How does a small protein hold on to a surface that is greasy in one place and charged right beside it? The site considered here, on a NinX family phage protein from Ralstonia solanacearum, mixes leucines, isoleucines and a tryptophan with acidic side chains, spread over strands, loops and helix. A partner has to cover the oily parts without stripping water from charges it cannot pair.

The target sequence: RLPDHYWERRVKVAELQGALLDYWVVRAQGDEPAYIWQNGARCASRNGIPVRYSSDWAQGGPLIESGLITLLYLPIDERGKLGTWEASFSDETGFEATNPLVAAMRAYVASAFGPEVPDETPAFSASAKRGIGKR

The starting design, an 85-residue minibinder: MDEDEYIYEYEPRRIGPGVTVLSATVREEGDISHVYMDVRFRDRTFHALVLTFRRLERDDPLLEEQIFRLARRVVRRIRRRLRRR

Predicted complex (target, then binder):
Amino acid sequence: RLPDHYWERRVKVAELQGALLDYWVVRAQGDEPAYIWQNGARCASRNGIPVRYSSDWAQGGPLIESGLITLLYLPIDERGKLGTWEASFSDETGFEATNPLVAAMRAYVASAFGPEVPDETPAFSASAKRGIGKR
Amino acid sequence: MDEDEYIYEYEPRRIGPGVTVLSATVREEGDISHVYMDVRFRDRTFHALVLTFRRLERDDPLLEEQIFRLARRVVRRIRRRLRRR
């Protein structure tokens, strides 16, 4: 019989965003991530350096290339209104987002770990929200 | 800034039931190929953009095969979108 906590909490890669997404991007690169505080918010880090792969093209773009990720923009109608981006690493699987870099980083993570990963959401409290950014 | 742009247009080609590739335009910009495709799916036309790091050389004898491989990805995306309705 398995213990009640045998089943770790998992999150869908298709729903990753922000620091949690960047955390898994570090792990997909084969490195060990951590969370740090920067400007009053949680930020993923790689070797102690803050990273923003899913919001900074200079950081995420090279991973699109190395991950052989294809980006596709497909309008919801024939005039391109309300279109979304899809990123994929294979002909079978794609990850959608309104932001193409977010879509690409989700695809990058899924290429390494599949559609779900353990929930590594950083601990969050009211004290953590106050941060040091107030002047 | 050497950017290559060329229109790779076919006669409209049917690639499946109710699916026709109307045109494709390739623009090379640095390490990224921009492929603009017009795809007819049943009675609707979709204007898709594909970005890929695989360089699509104008003189590649397999260019047509590469373009239609991308077109199949576009069609899969269209079908997935419409299935949710």

All structures and outcomes here are computed rather than measured, with each effect coming from a comparison of predicted interfaces. Every trial modifies the baseline, meaning the best design so far.

At the start, the binder's fifth strand pairs with the target's strand at L71 and Y73. The binder's helix lies across target L72 and L74, presenting arginines to target E86 and E96.

Trial 1 changes F to K at position 53, and the variant underperforms the baseline in silico. Binder F53 sits in the loop just after the pairing strand and packs against target I64 and E65. Lysine might seem a good partner for that glutamate, but the variant has no reliable predicted pose. The ring's broad nonpolar face probably matters more than a possible charge pair.

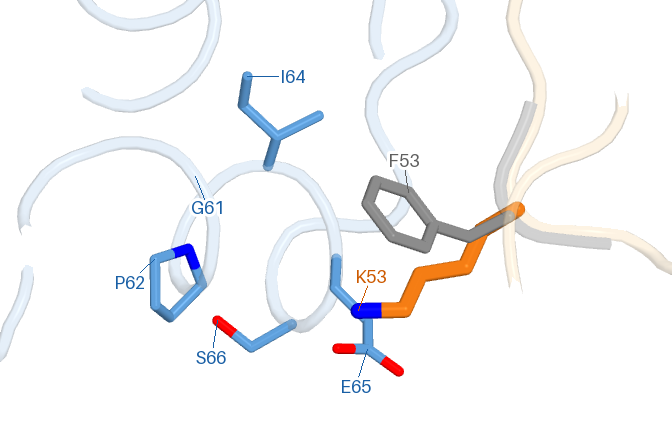
F to K at position 53, laid onto the earlier design's pose near target I64 and E65, with the old side chain gray, the new one orange and target residues blue. Here and below, any dashes link polar atoms that lie close in one sampled model; some don't hold up in repeat predictions, and the text doesn't count them.

Trial 2 combines R to T at position 77 with I to N at position 78, and it underperforms. In the binder's helix, R77 lies over target L72 and L74, hydrogen bonds to T84 and forms salt bridges with E86 and E96, while I78 also rests on L74. The variant cannot be placed with confidence. Short polar side chains plausibly lack both the reach and the greasy surface, though either replacement could be responsible.

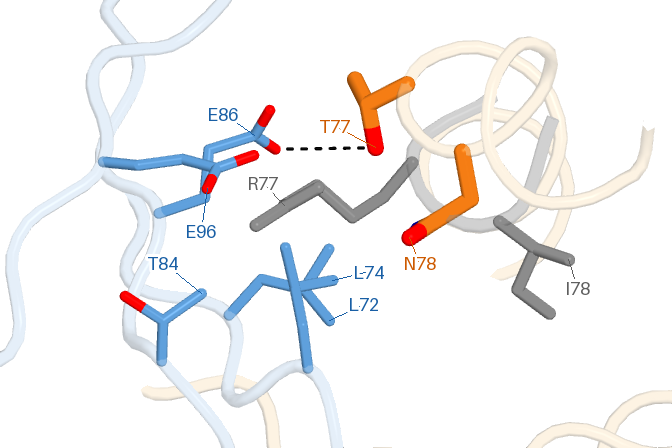
R to T at position 77 and I to N at position 78, with target L72, L74, T84, E86 and E96.

Trial 3 makes two replacements, F to V at position 46 and L to I at position 49, which together underperform. Both lie in the binder's pairing strand, where F46 covers target L74 and the backbone of L49 bonds to that of target Y73. Again the docking is uncertain. Valine may be too small to reach L74, but its effect cannot be separated from the isoleucine's.

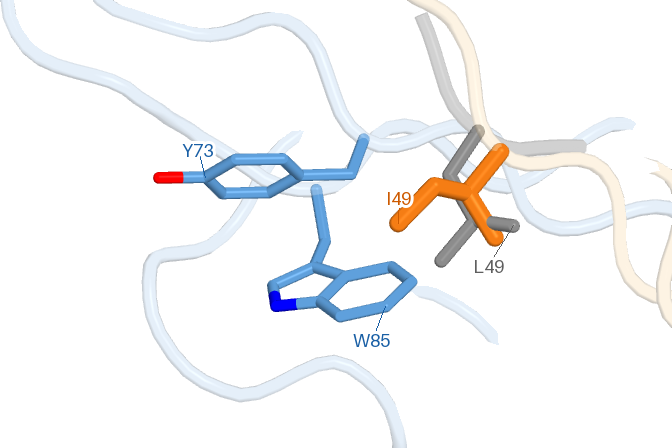
L to I at position 49, with target Y73 and W85.

In trial 4, F to L at position 53 also underperforms in silico. Leucine keeps the position hydrophobic, yet no dependable pose emerges. Taken with the lysine result, this suggests that target I64 and E65 suit something as large and flat as phenylalanine.

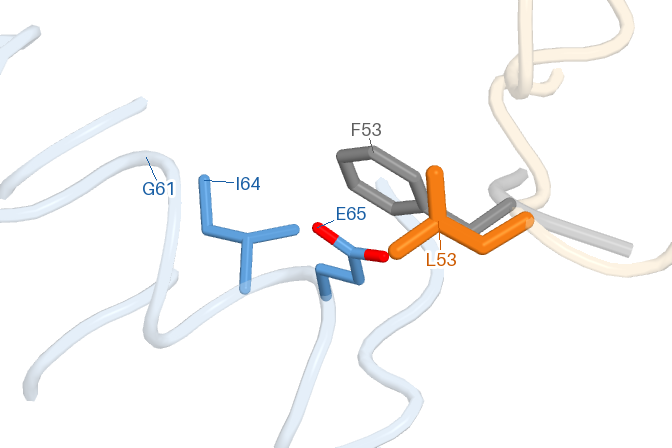
F to L at position 53, with target G61, I64 and E65.

Trial 5 pairs L to I at position 51 with R to K at position 77, and the result outperforms the baseline. Binder I51 keeps the backbone hydrogen bond to target L71 and the packing on W85, though it no longer packs against L71. Binder K77 still covers target L72 and L74 and pairs with E96, and it adds a bond to the backbone of T84. It gives up the salt bridge to target E86, which binder R76 picks up, while binder R81 gains a bond to the backbone of target P75. This trial cannot divide the credit, and both replacements carry forward.

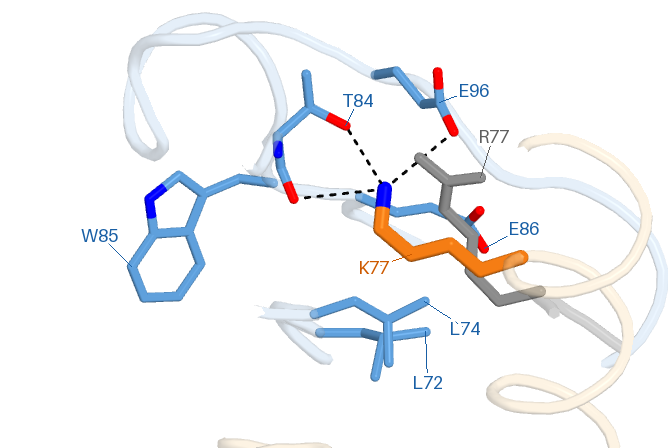
R to K at position 77, with target L72, L74, T84, E86 and E96.

Trial 6 brings R to K at position 73 and R to Q at position 85. The pair outperforms, and both are kept. On the binder's helix, K73 retains the arginine's bonds to target S88 and the S90 backbone, plus its salt bridge with D91, but loses the bond to T70 and the packing on S90. At the binder's tip, R85 only grazes target K81, and Q85 makes no lasting contact. The new links from binder R76 to target E86 and from binder K77 to the T84 backbone disappear, so the contacts do not explain the gain.

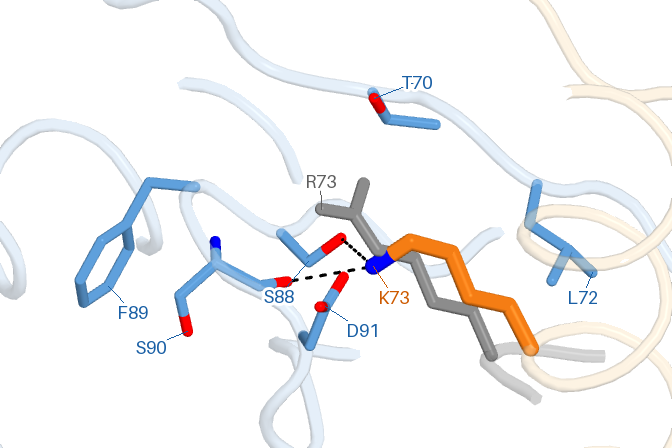
R to K at position 73, with target T70, S88, S90 and D91.

Trial 7, with K to V at position 73 and R to L at position 81, underperforms by a wide margin in silico. Binder V73 merely touches target D91, losing the salt bridge and the bonds to S88 and S90. Binder L81 still packs on target L74 but cannot hydrogen bond to the backbone of L74 or P75. Binder R76 regains target E86, to no avail. Leaving an aspartate against a greasy side chain is a likely cost, although neither replacement is tested alone.

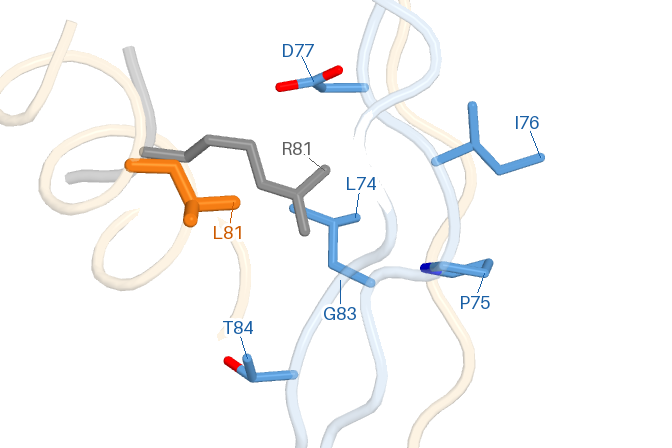
R to L at position 81, with target L74, P75 and I76.

Trial 8 reverses an earlier replacement, with I to L at position 51, and underperforms. Either binder residue bonds to the backbone of target L71 and packs on W85, so the contacts offer no explanation. Isoleucine branches close to the backbone and generally favors strands, which may steady the pairing.

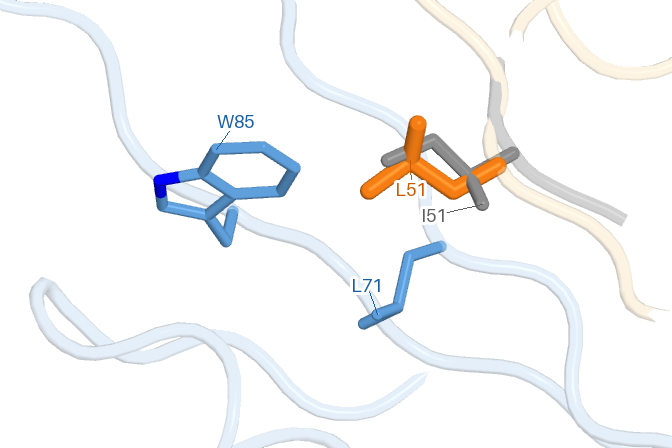
I to L at position 51, with target L71 and W85.

With R to K at position 84, trial 9 underperforms the baseline. Binder R84, at the end of the helix, forms a salt bridge with target E96, whereas lysine finds no stable partner. The charge is the same, so arginine's longer reach is the likely difference.

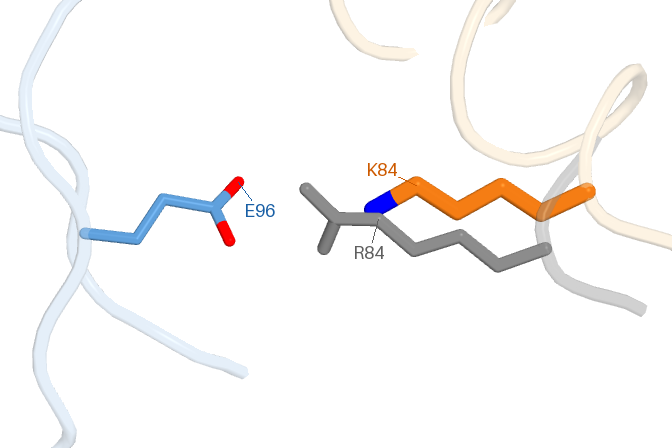
R to K at position 84, with target E96.

Trial 10 changes K to Y at position 77 and underperforms heavily. The binder's tyrosine packs on target L72, L74, E86 and E96, and bonds to the T84 backbone instead of its side chain. The salt bridge with E96 is gone, and binder R81 loses its hold on target L74 and P75. A bulky neutral ring seems a poor substitute for a flexible chain that covers the leucines and delivers a charge beyond them.

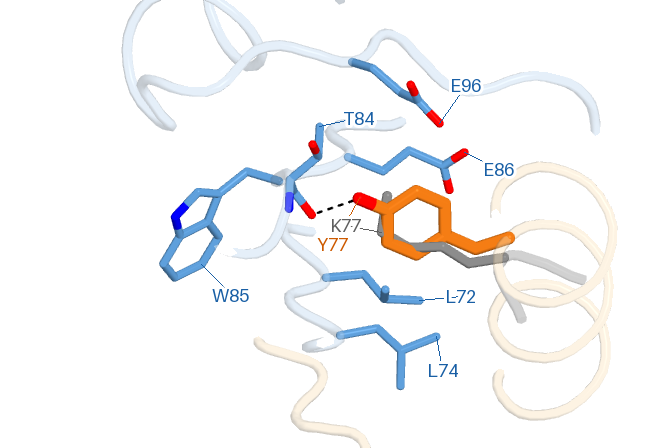
K to Y at position 77, with target L72, L74, T84, E86 and E96.

In trial 11, T to I at position 52 outperforms in silico and joins the baseline. Threonine in the binder's pairing strand scarcely reaches target T70, while isoleucine packs against it. Nearby, binder F53 gains contact with target G61, K73 with target T70, and R76 with target D91. Isoleucine keeps threonine's strand-friendly branching and adds nonpolar bulk, which appears to close up this part of the interface.

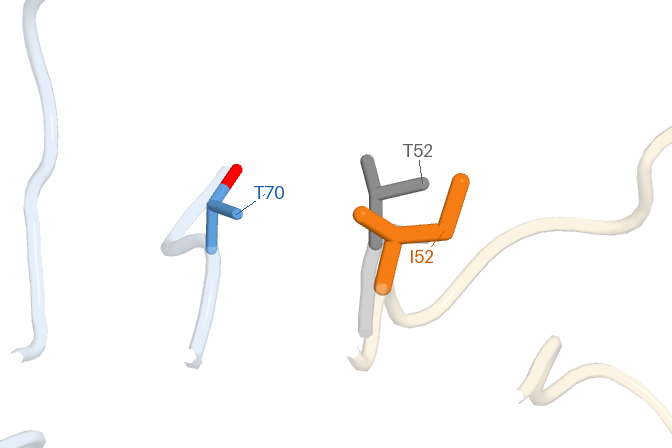
T to I at position 52, with target T70.

Trial 12, Q to M at position 85, performs about level with the baseline and is not kept. The binder's final glutamine only brushes target E78, and methionine has no persistent contact, so there is little to gain or lose.

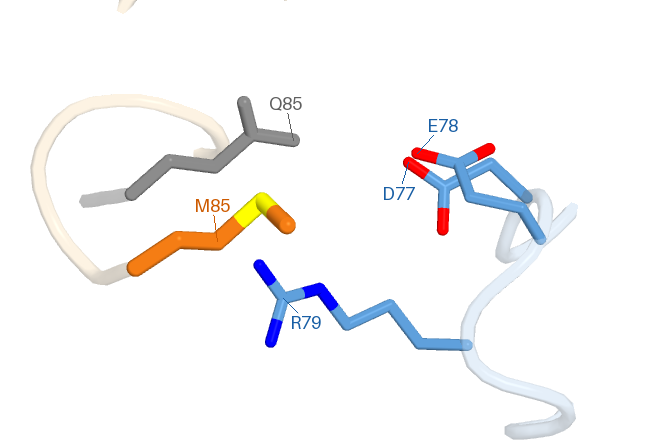
Q to M at position 85, with target D77, E78 and R79.

Trial 13 flips a charge with R to E at position 81. It outperforms and becomes the baseline. The binder's arginine bonds to the backbone of target L74 and packs on that residue, whereas glutamate packs on target I76 and sits near the like charge of E96. That looks unfavorable, and binder R76 also loses its packing on target D91, but binder R80 gains a salt bridge to E96. One possibility is that an acid among so many positive residues steadies the helix and helps position its neighbors.

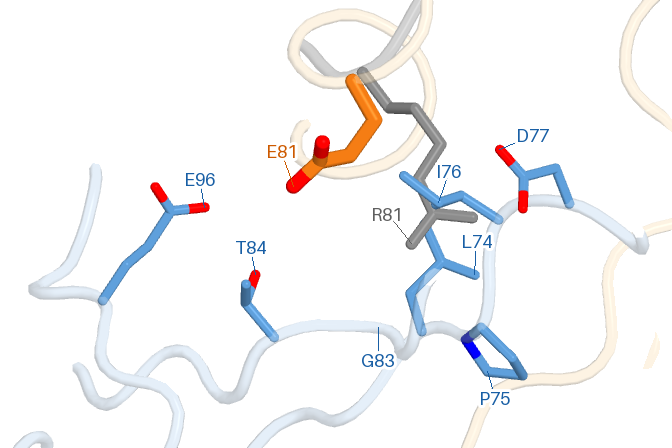
R to E at position 81, with target L74, I76 and E96.

For trial 14, D to G at position 59 makes no clear difference in silico, and the aspartate stays. Neither residue in this binder loop holds any contact with the target.

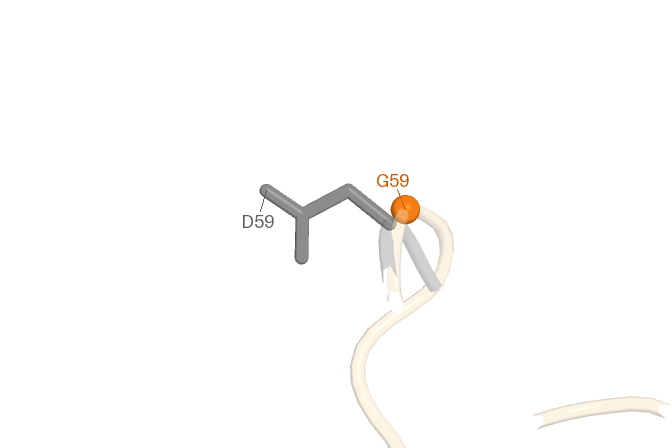
D to G at position 59, with no target residue close enough to draw.

Trial 15 tries K to R at position 77 and roughly matches the baseline, so lysine remains. The binder's arginine preserves the packing on target L72 and L74, the bond to T84 and the salt bridge to E96, and adds one to E86 without evident benefit. Either long cation serves, which hints that I51 supplied the gain in trial 5.

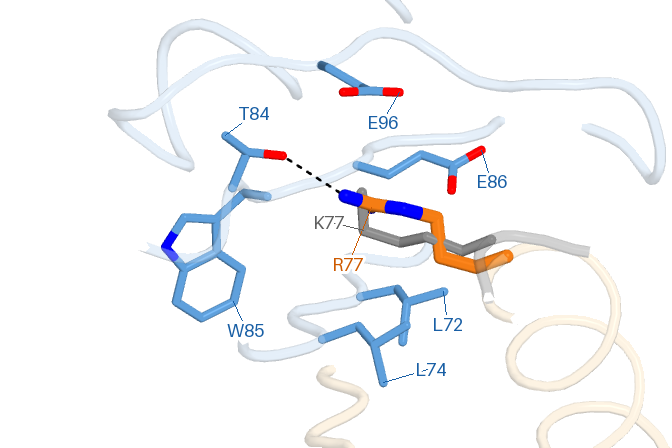
K to R at position 77, with target L72, L74, T84, E86 and E96.

In trial 16, F to P at position 53 underperforms. The binder's proline abandons target G61, I64 and E65 for L68 and I69, and binder K73 loses its salt bridge with target D91. As with lysine and leucine, the likely problem is the missing aromatic face against the target's helix.

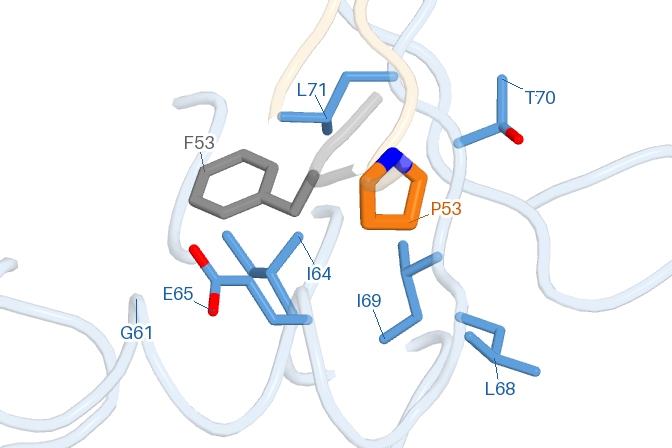
F to P at position 53, with target G61, I64, E65, L68 and I69.

Trial 17 changes E to Y at position 81, and it underperforms the baseline in silico. The binder's tyrosine still packs on target I76 and removes the like-charge encounter with E96, so the contacts do not account for the loss. The result fits the idea that glutamate helps within the binder's own helix.

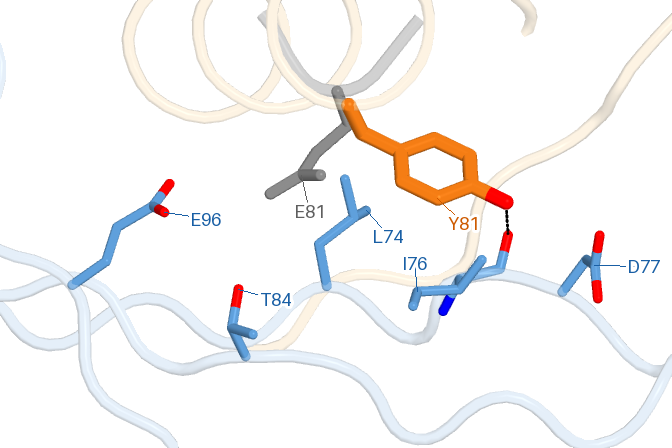
E to Y at position 81, with target L74, I76 and E96.

The best design overall is the one from trial 13, which far outperforms the start in silico and has a confidently predicted interface. It carries I51, I52, K73, K77, E81 and Q85.

The final sequence: MDEDEYIYEYEPRRIGPGVTVLSATVREEGDISHVYMDVRFRDRTFHALVIIFRRLERDDPLLEEQIFRLARKVVRKIRRELRRQ

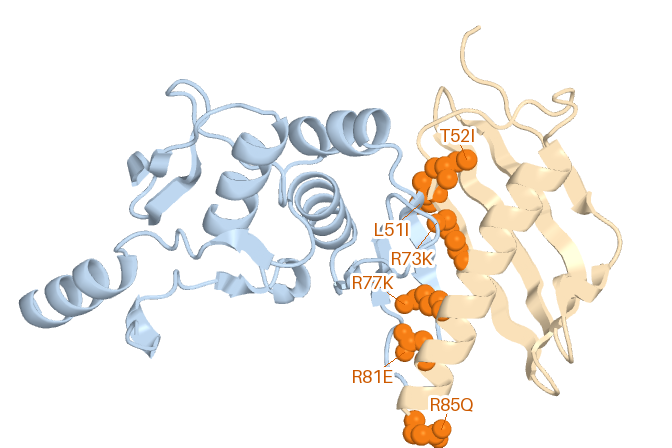
The final complex, with the target pale blue, the binder pale orange and side chains that differ from the start as orange spheres.

For this target, the predictions favor a binder strand that pairs through positions 49 and 51 with target Y73 and L71, with isoleucines at 51 and 52 against target W85 and T70. They favor phenylalanine at binder position 53, against target G61, I64 and E65. Binder F46 and I78 cover target L74, though neither is tested alone.

Along the binder's helix, the predictions favor long positive side chains aimed at the target's acids: lysine at 73 for D91, lysine or arginine at 77 for E96 and the neighboring leucines, and arginine at 84 for E96. Binder R69 and R80 add salt bridges to target D91 and to E86 and E96, respectively. Position 81 does best with glutamate among the residues tried, while 59 and 85 appear tolerant. The changes to avoid, as modelled, are giving up the ring at 53, putting tyrosine at 77 or 81, shortening the arginine at 84, and probably placing short uncharged side chains at 73 or 77.